# Minibinder replacements against a winged helix-turn-helix regulator

The target was a winged helix-turn-helix transcriptional regulator from Actinomycetes, or possibly one domain of it.

Target sequence: MKLLSRSAAEAYASWFRCVADPTRLQVLHALACELRPMRVGEVAEAVGIAQSTASVHLQRLLDDEFVLVDRSGTASWYLVNAACLEQFPQAADQVMGTLVGSIPLPDAEVEAPWHCRAEAMTTPL

Starting 65-residue minibinder: MHMFKVVLKQAKRKAKEEGNKRALRVIKKLGKEASQENATLLHQLYVALLTPEGRKKIPEIEKRA

The two are predicted to dock like this:
Amino acid sequence: MKLLSRSAAEAYASWFRCVADPTRLQVLHALACELRPMRVGEVAEAVGIAQSTASVHLQRLLDDEFVLVDRSGTASWYLVNAACLEQFPQAADQVMGTLVGSIPLPDAEVEAPWHCRAEAMTTPL
Amino acid sequence: MHMFKVVLKQAKRKAKEEGNKRALRVIKKLGKEASQENATLLHQLYVALLTPEGRKKIPEIEKRA
């Protein structure tokens, strides 16, 4: 039987804390469903919140690398980090123990930044 | 920075892991020009590679590339 390592548990806990806010979860969901970059105003409209509120939540998601940003033009465009779409469901399954034998545990070759974040929790950057 | 560089790296790695030659061909084409439009298509390709159902959409993504 494989047990969840301490370092994986620390990384997964950090990921769960980031999304433990209903509004931030809705912001993330809007980006994940659209599969394209969105501006702050588009996110705010989709969720039904003020742009300043959407901006705060997008920054928090960006800080934890749940989203990517493109600031090269006059507006900031946000896109869900696709590694999140792959790894977050696996994390929940591994914690619940339902798929440990069926889904490989993450390794260093899974797309950063979430792998890098897990390693950063236990090693310096 | 660069949303494009991240999505390109993600898509390339995933397609290589899967041995998906069609996806690798599309990634090579999209990687020739860094643009938000190509970053979007690379992102959609990565997401498509995540499930068997999504992989059925790769030909549609290729047509847009």
């Amino acid at each position: 039987m494989k047990l969840l390592s301490r370092s994986a548990a620390e990384a997964y806990a950090s990921w769960f804390r980031c999304v433990a806010d209903p509004t931030r979860l809705q912001v993330l969901h809007a980006l994940a469903c659209e599969l394209r970059p969105m501006r702050v105003g588009e996110v705010a409209e989709a969720v039904g919140i003020a742009q300043s509120t959407a901006s705060v939540h997008l920054q928090r998601l960006l800080d934890d690398e749940f989203v990517l940003v493109d600031r090269s033009g006059t507006a900031s465009w946000y896109l869900v980090n696709a590694a999140c779409l792959e790894q977050f469901p696996q994390a929940a399954d591994q914690v619940m123990g339902t798929l440990v034998g069926s889904i490989p545990l993450p390794d260093a070759e899974v797309e950063a930044p979430w792998h890098c974040r897990a390693e950063a929790m236990t090693t310096p950057l | 920075m660069h949303m494009f560089k991240v999505v390109l790296k993600q898509a390339k790695r995933k397609a290589k892991e899967e041995g998906n030659k069609r996806a690798l061909r599309v990634i090579k084409k999209l990687g020739k020009e860094a643009s938000q439009e190509n970053a979007t298509l690379l992102h959609q390709l990565y997401v498509a590679l995540l499930t068997p159902e999504g992989r059925k959409k790769i030909p549609e993504i290729e047509k847009r590339a």

The site on the target spanned strands (Leu68–Asp70, Trp77–Val80), loops (Leu35–Pro37, Asn81) and helical residues (Ala82, Leu85, Glu86). The binder faced it with helices 1 and 3. All structures and binding effects here were computed, not measured. Each step altered the reference, the best design up to that point.

## Step 1

The binder received p.Lys9Asn and p.Lys14Met in helix 1 and p.Tyr46Trp in helix 3. Lys9 had no lasting contact, while Lys14 formed a salt bridge and Tyr46 a hydrogen bond with target Glu86.

When these replacements entered the reference, predicted binding declined sharply. The binder shifted, Met14 only grazed target Glu86, and Trp46 lay against target Ala82 and Ala83. Removing both polar partners of the carboxylate may have been costly.

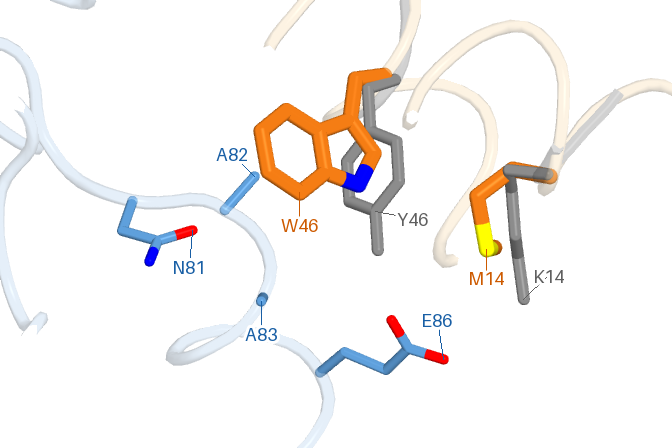
p.Tyr46Trp and p.Lys14Met (old side chains gray, new orange) by target Asn81, Ala82, Ala83 and Glu86 (blue), with the old binder laid onto the new pose. Here and below, any dashes link polar atoms that lie close in one sampled model; a bond that most other predictions lack is treated as absent in the text.

## Step 2

The same helix 1 lysines, one free and one paired with target Glu86, underwent p.Lys9His and p.Lys14Phe.

The variant's modelled engagement likely faded severely. No reliable pose emerged, though phenylalanine could not have kept the salt bridge.

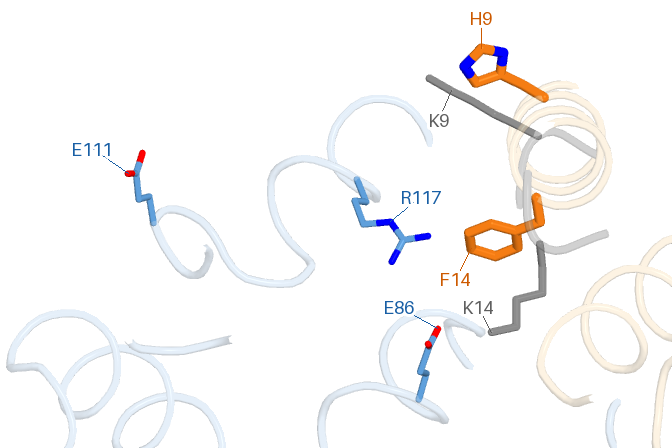
p.Lys9His and p.Lys14Phe with target Glu86, Glu111 and Arg117.

## Step 3

This step combined p.Val7Ile in helix 1 with p.Val47Ile and p.Leu50Pro in helix 3. Val7 skimmed target Leu68 and Leu79, Val47 met target Leu35, and Leu50 covered target Leu85 and Glu86.

Where these replacements were made, predicted affinity slipped. In a shifted pose, Ile7 sat more firmly against its two leucines, but Ile47 loosened and Pro50 lost contact. Proline, short and prone to disrupt helices, was a plausible culprit.

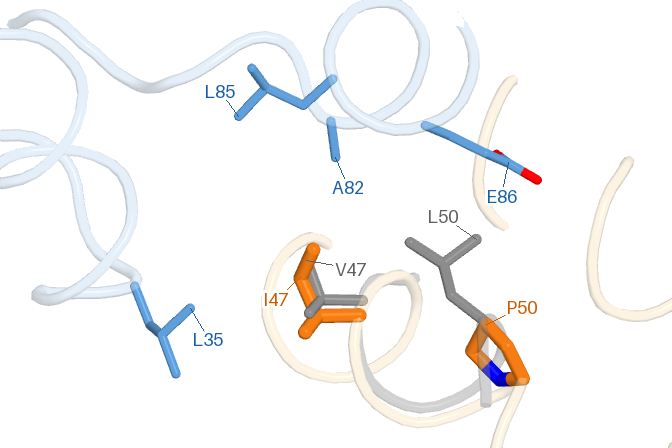
p.Val47Ile and p.Leu50Pro with target Leu35, Ala82, Leu85 and Glu86.

## Step 4

Next came p.Gln10Met and p.Glu17Gln in helix 1, with p.Tyr46Phe. Gln10 hydrogen-bonded to target Asn81, Glu17 had no steady partner, and Tyr46 touched target Ala82 and Glu86.

With these in the reference, computed binding declined steeply. The binder could not be placed with confidence. Two hydrogen-bonding groups had gone together, so neither could be singled out.

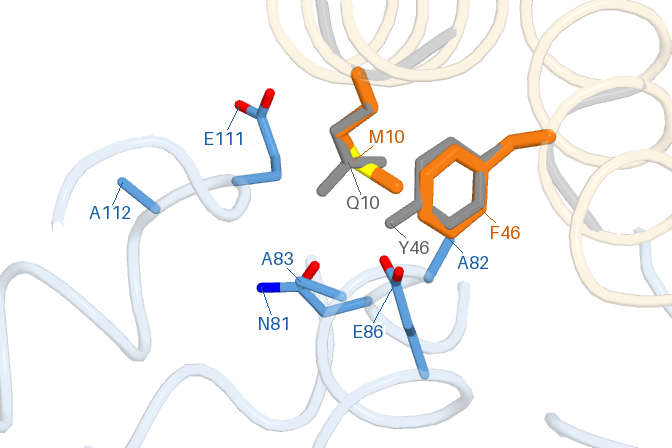
p.Gln10Met and p.Tyr46Phe, laid onto the earlier pose, with target Asn81, Ala82 and Glu86.

## Step 5

Here p.Val7Tyr enlarged a residue lightly touching target Leu68 and Leu79, and p.Gln36Phe replaced a helix 3 residue resting against target Pro37 and Trp77.

Predicted engagement likely faded greatly, and the pose was unresolved. One of the rings may have lacked room.

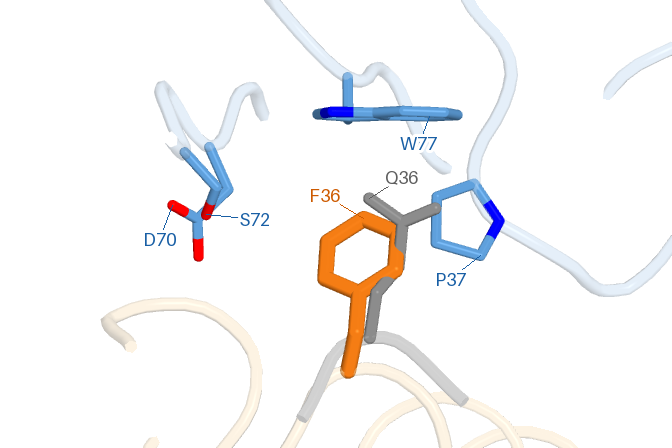
p.Gln36Phe with target Pro37, Asp70, Ser72 and Trp77.

## Step 6

The replacements were p.Arg13Asn, at an unengaged helix 1 position, and p.His43Leu in helix 3. His43 lay among target Leu35, Leu79, Val80 and Ala82.

Modelled affinity was roughly preserved, and the reference stood. Despite a shift, Leu43 kept those neighbors except Val80, suggesting that this largely nonpolar patch did not require histidine.

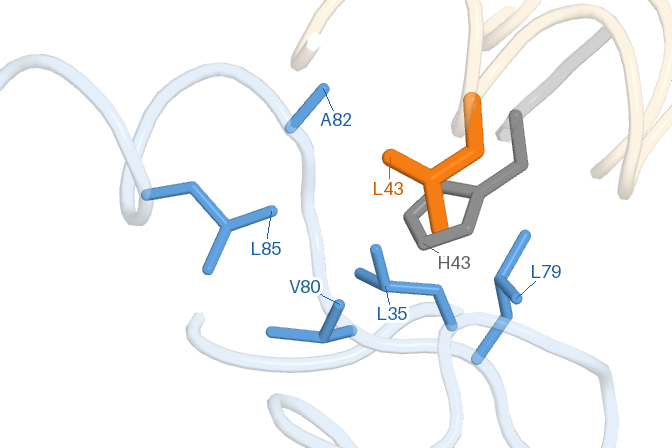
p.His43Leu with target Leu35, Leu79, Val80 and Ala82.

## Step 7

Helix 1 received p.Val7Ile, p.Gln10Met and p.Glu17Met. Val7 brushed target Leu68 and Leu79, Gln10 bonded to target Asn81, and Glu17 was free.

On their introduction, predicted binding declined heavily, leaving no dependable pose. As in step 4, Met10 accompanied a replacement of Glu17, so their effects remained entangled.

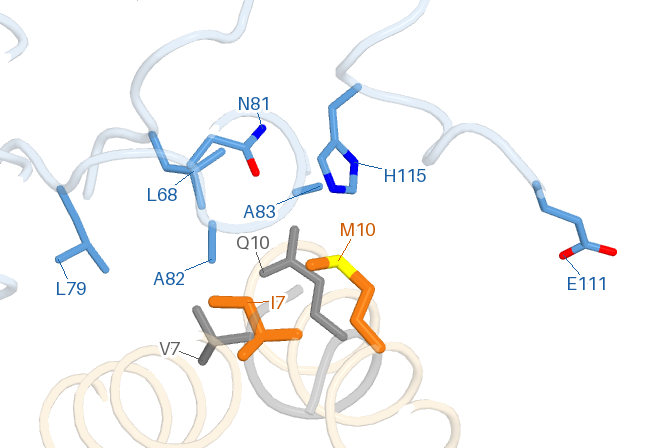
p.Gln10Met and p.Val7Ile with target Leu68, Leu79 and Asn81.

## Step 8

This step joined p.His2Pro, at the unengaged start of helix 1, with p.Gln36Phe and p.Tyr46Phe. Gln36 met target Pro37 and Trp77, and Tyr46 met target Ala82 and Glu86.

Computed engagement likely intensified, and the variant became the reference. Phe36 reached target Pro37, Asp70, Ser72 and Trp77, and Phe46 kept its neighbors without the hydrogen bond. Pro2 grazed target Asp70, which gained a hydrogen bond to the binder's Met3 backbone. An aromatic ring plausibly suited the proline and tryptophan surface, although no replacement was tested alone.

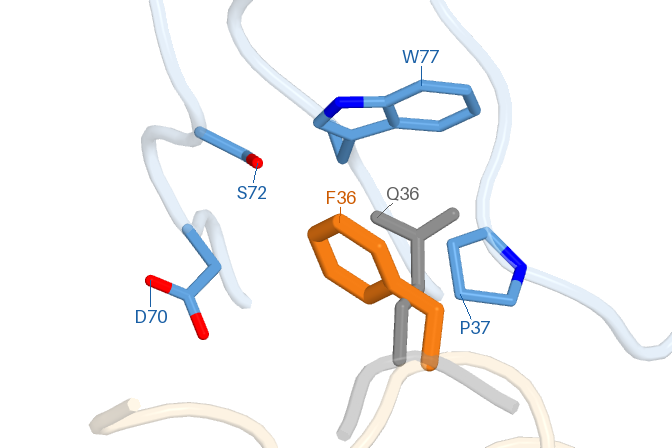
p.Gln36Phe with target Pro37, Asp70, Ser72 and Trp77.

## Step 9

The binder received p.Val7Tyr, p.Ala11Val and p.Pro59Lys. Val7 skimmed target Leu68 and Leu79, while Ala11 (helix 1) and Pro59 (helix 4) made no stable contact.

Predicted affinity dropped sharply, with no trustworthy pose. Tyr7 was shared with step 5, again hinting at crowding.

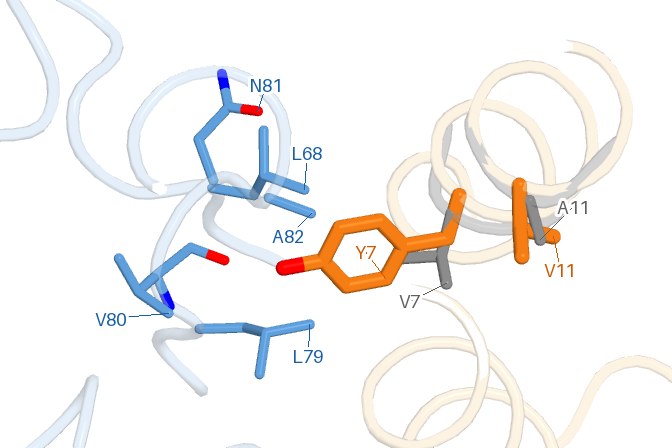
p.Val7Tyr and p.Ala11Val, laid onto the earlier pose, with target Leu68, Leu79, Val80 and Ala82.

## Step 10

Helix 1 underwent p.Met3Leu, p.Val6Ile and p.Arg13Gln. Met3 spread across target Pro37, Leu68–Asp70, Tyr78 and Leu79, and Val6 touched target Leu68. In this reference, Arg13 formed a salt bridge with target Glu86.

Once these were introduced, modelled binding declined. Ile6 kept its contact, but Leu3 missed target Val69 and Tyr78, and Gln13 disengaged. Shorter reach at position 3 or the lost charge could have been responsible.

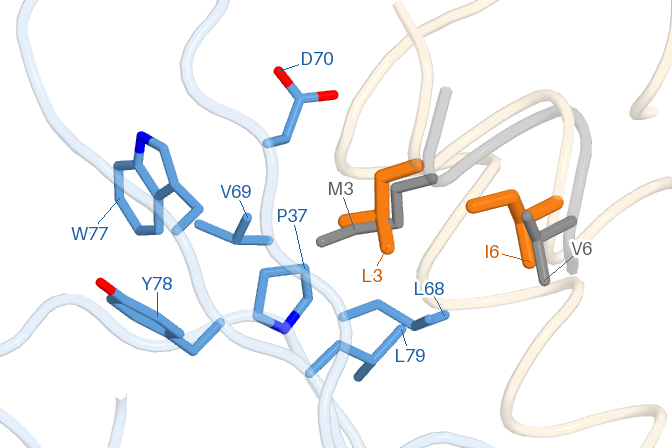
p.Met3Leu and p.Val6Ile with target Pro37, Leu68, Val69, Tyr78 and Leu79.

## Step 11

Here p.Val7Tyr accompanied p.Thr40Ser and p.His43Ala in helix 3. Val7 brushed target Leu68 and Leu79, Thr40 touched target Arg36, and His43 met target Leu35, Leu79, Val80 and Ala82.

Predicted engagement likely intensified, making this the reference. The binder resettled, with Tyr7 against target Leu68, Leu79, Ala82 and Leu85 and hydrogen-bonded to the backbone of target Val80 and Ala82. Ser40 bonded to the target's Leu35 backbone, while the binder's Gln10 hydrogen bond and Lys14 salt bridge disappeared. Small Ala43 probably freed space for the tyrosine, since both earlier Tyr7 variants had retained His43.

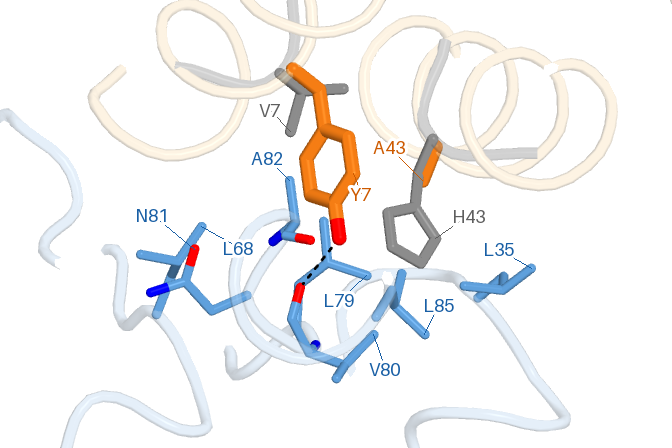
p.Val7Tyr and p.His43Ala with target Leu35, Leu68, Leu79, Val80 and Ala82, the old binder laid onto the new pose.

## Step 12

The replacements were p.Val6Tyr, p.Tyr7Glu and p.Ser40Tyr. Val6 touched target Leu68, Tyr7 filled the adjacent leucine-rich patch, and Ser40 met target Leu35 and Arg36.

Computed affinity fell steeply, and no pose was convincing. A carboxylate would probably suit that patch poorly, and the new rings may have added crowding.

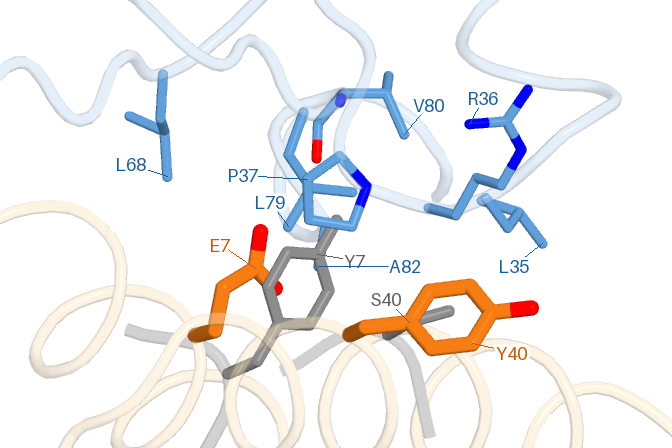
p.Tyr7Glu and p.Ser40Tyr with target Leu35, Arg36, Leu68 and Leu79.

## Step 13

This step paired p.Tyr7Trp with p.Gln44Glu in helix 3. Tyr7 bonded to the backbone of target Val80 and Ala82, and Gln44 leaned on target Leu35.

With both introduced, predicted binding declined sharply. The binder moved, and Trp7 kept the Val80 bond but lost the Ala82 bond and its contact with target Leu68. Glu44 scarcely reached target Leu35. Indole, unlike a hydroxyl, offers only a conventional hydrogen-bond donor, which may have mattered.

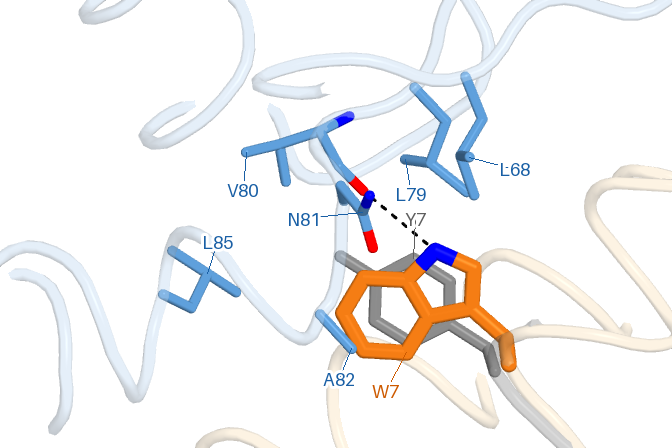
p.Tyr7Trp with target Leu68, Leu79, Val80 and Ala82, the old binder laid onto the new pose.

## Step 14

Helix 3 received p.Ala39Thr and p.Ser40Thr. Ala39 had no regular contact, while Ser40 touched target Arg36 and bonded to the target's Leu35 backbone.

Modelled engagement likely intensified, and both were carried into the reference. Thr39 grazed target Leu79, Thr40 kept only target Arg36, and Ala43 settled against target Leu35. These small changes did not clearly explain the gain.

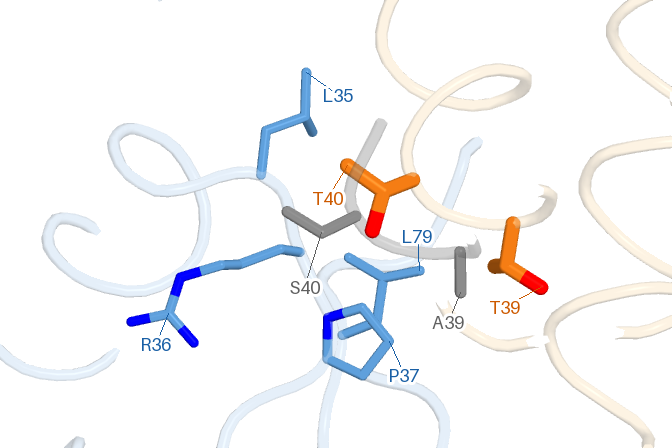
p.Ser40Thr and p.Ala39Thr with target Leu35, Arg36, Pro37 and Leu79.

## Step 15

Helix 1 underwent p.Met3Asn and p.Lys9Glu. Met3 lay across the target's strands and Pro37, while Lys9 was free.

Predicted affinity slipped badly. Asn3 hydrogen-bonded to target Asp70 and the Val69 backbone but left target Pro37, Tyr78 and Leu79. As the binder shifted, Tyr7 lost its bond to target Ala82. Polar bonds seemingly could not replace methionine's nonpolar coverage, though Glu9 may have contributed.

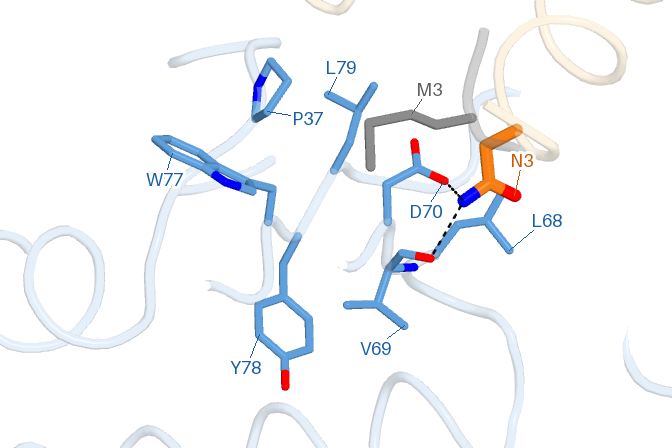
p.Met3Asn with target Pro37, Val69, Asp70, Tyr78 and Leu79.

## Step 16

Next, p.Val6Ser replaced a contact with target Leu68, and p.Lys9Tyr replaced the unengaged lysine.

When both were introduced, computed binding held about steady, and the reference stayed. Ser6 only skimmed target Leu68 and Cys116, while Tyr9 reached target Met121. The loss and gain may have offset each other.

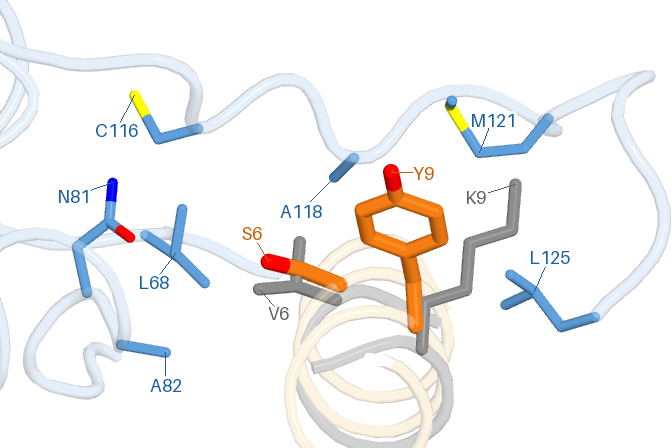
p.Val6Ser and p.Lys9Tyr with target Leu68, Cys116 and Met121.

## Step 17

The binder received p.Lys9Glu, p.Arg13Met and p.Thr40Ile. Lys9 was free, Arg13 paired with target Glu86, and Thr40 touched target Arg36.

Predicted engagement likely faded severely, and the placement was uncertain. Losing positive charge near target Glu86 was one possible cause, with no contacts available to confirm it.

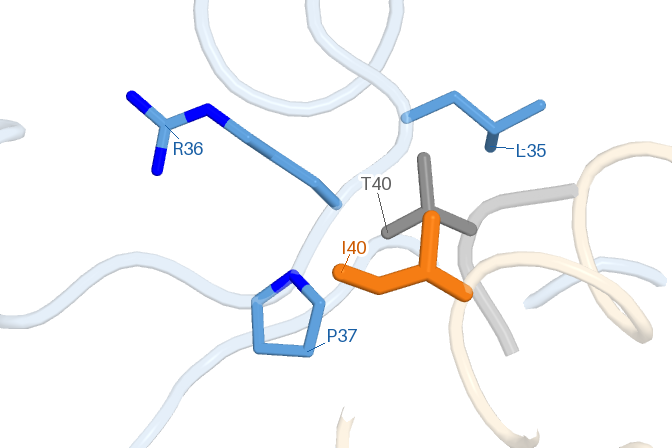
p.Thr40Ile with target Leu35, Arg36 and Pro37.

## The resulting design

The best design came from step 14 and was predicted to bind far better than the start, with a confidently modelled interface. It carried p.His2Pro, p.Val7Tyr, p.Gln36Phe, p.Ala39Thr, p.His43Ala and p.Tyr46Phe, with position 40 back at threonine.

Final sequence: MPMFKVYLKQAKRKAKEEGNKRALRVIKKLGKEASFENTTLLAQLFVALLTPEGRKKIPEIEKRA

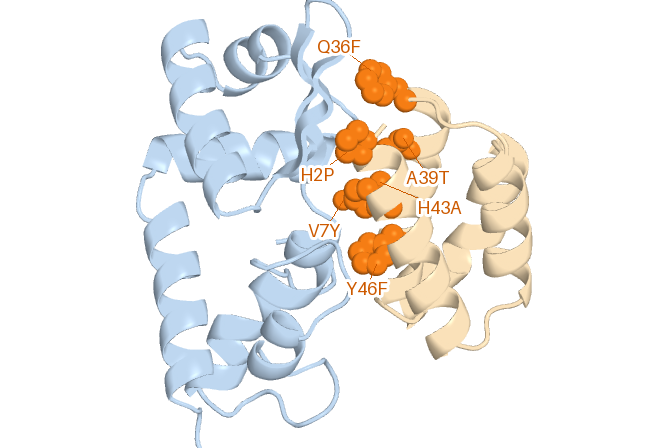
The final complex, target pale blue and binder pale orange, with side chains that differ from the start as orange spheres.

## What the target wanted

In binder helix 1, the predictions favored a long nonpolar Met3 across the target's strands and Tyr7 bonded to the backbone of target Val80 and Ala82, with a small residue at binder position 43 apparently making room. They also favored a positive partner for target Glu86, finally supplied by the binder's Arg13.

In helix 3, they favored aromatic Phe36 against target Pro37 and Trp77, a small hydroxyl-bearing residue at 40 beside target Arg36, nonpolar Val47 against target Leu35, and Phe46 and Leu50 over the target's Ala82–Glu86 stretch.

The predictions disfavored variants with shorter side chains at binder position 3, glutamate or tryptophan at 7, Tyr7 alongside His43, methionine at 10, uncharged replacements of Lys14, bulk at 40 or proline at 50. Because every step combined replacements, these preferences remained inferences.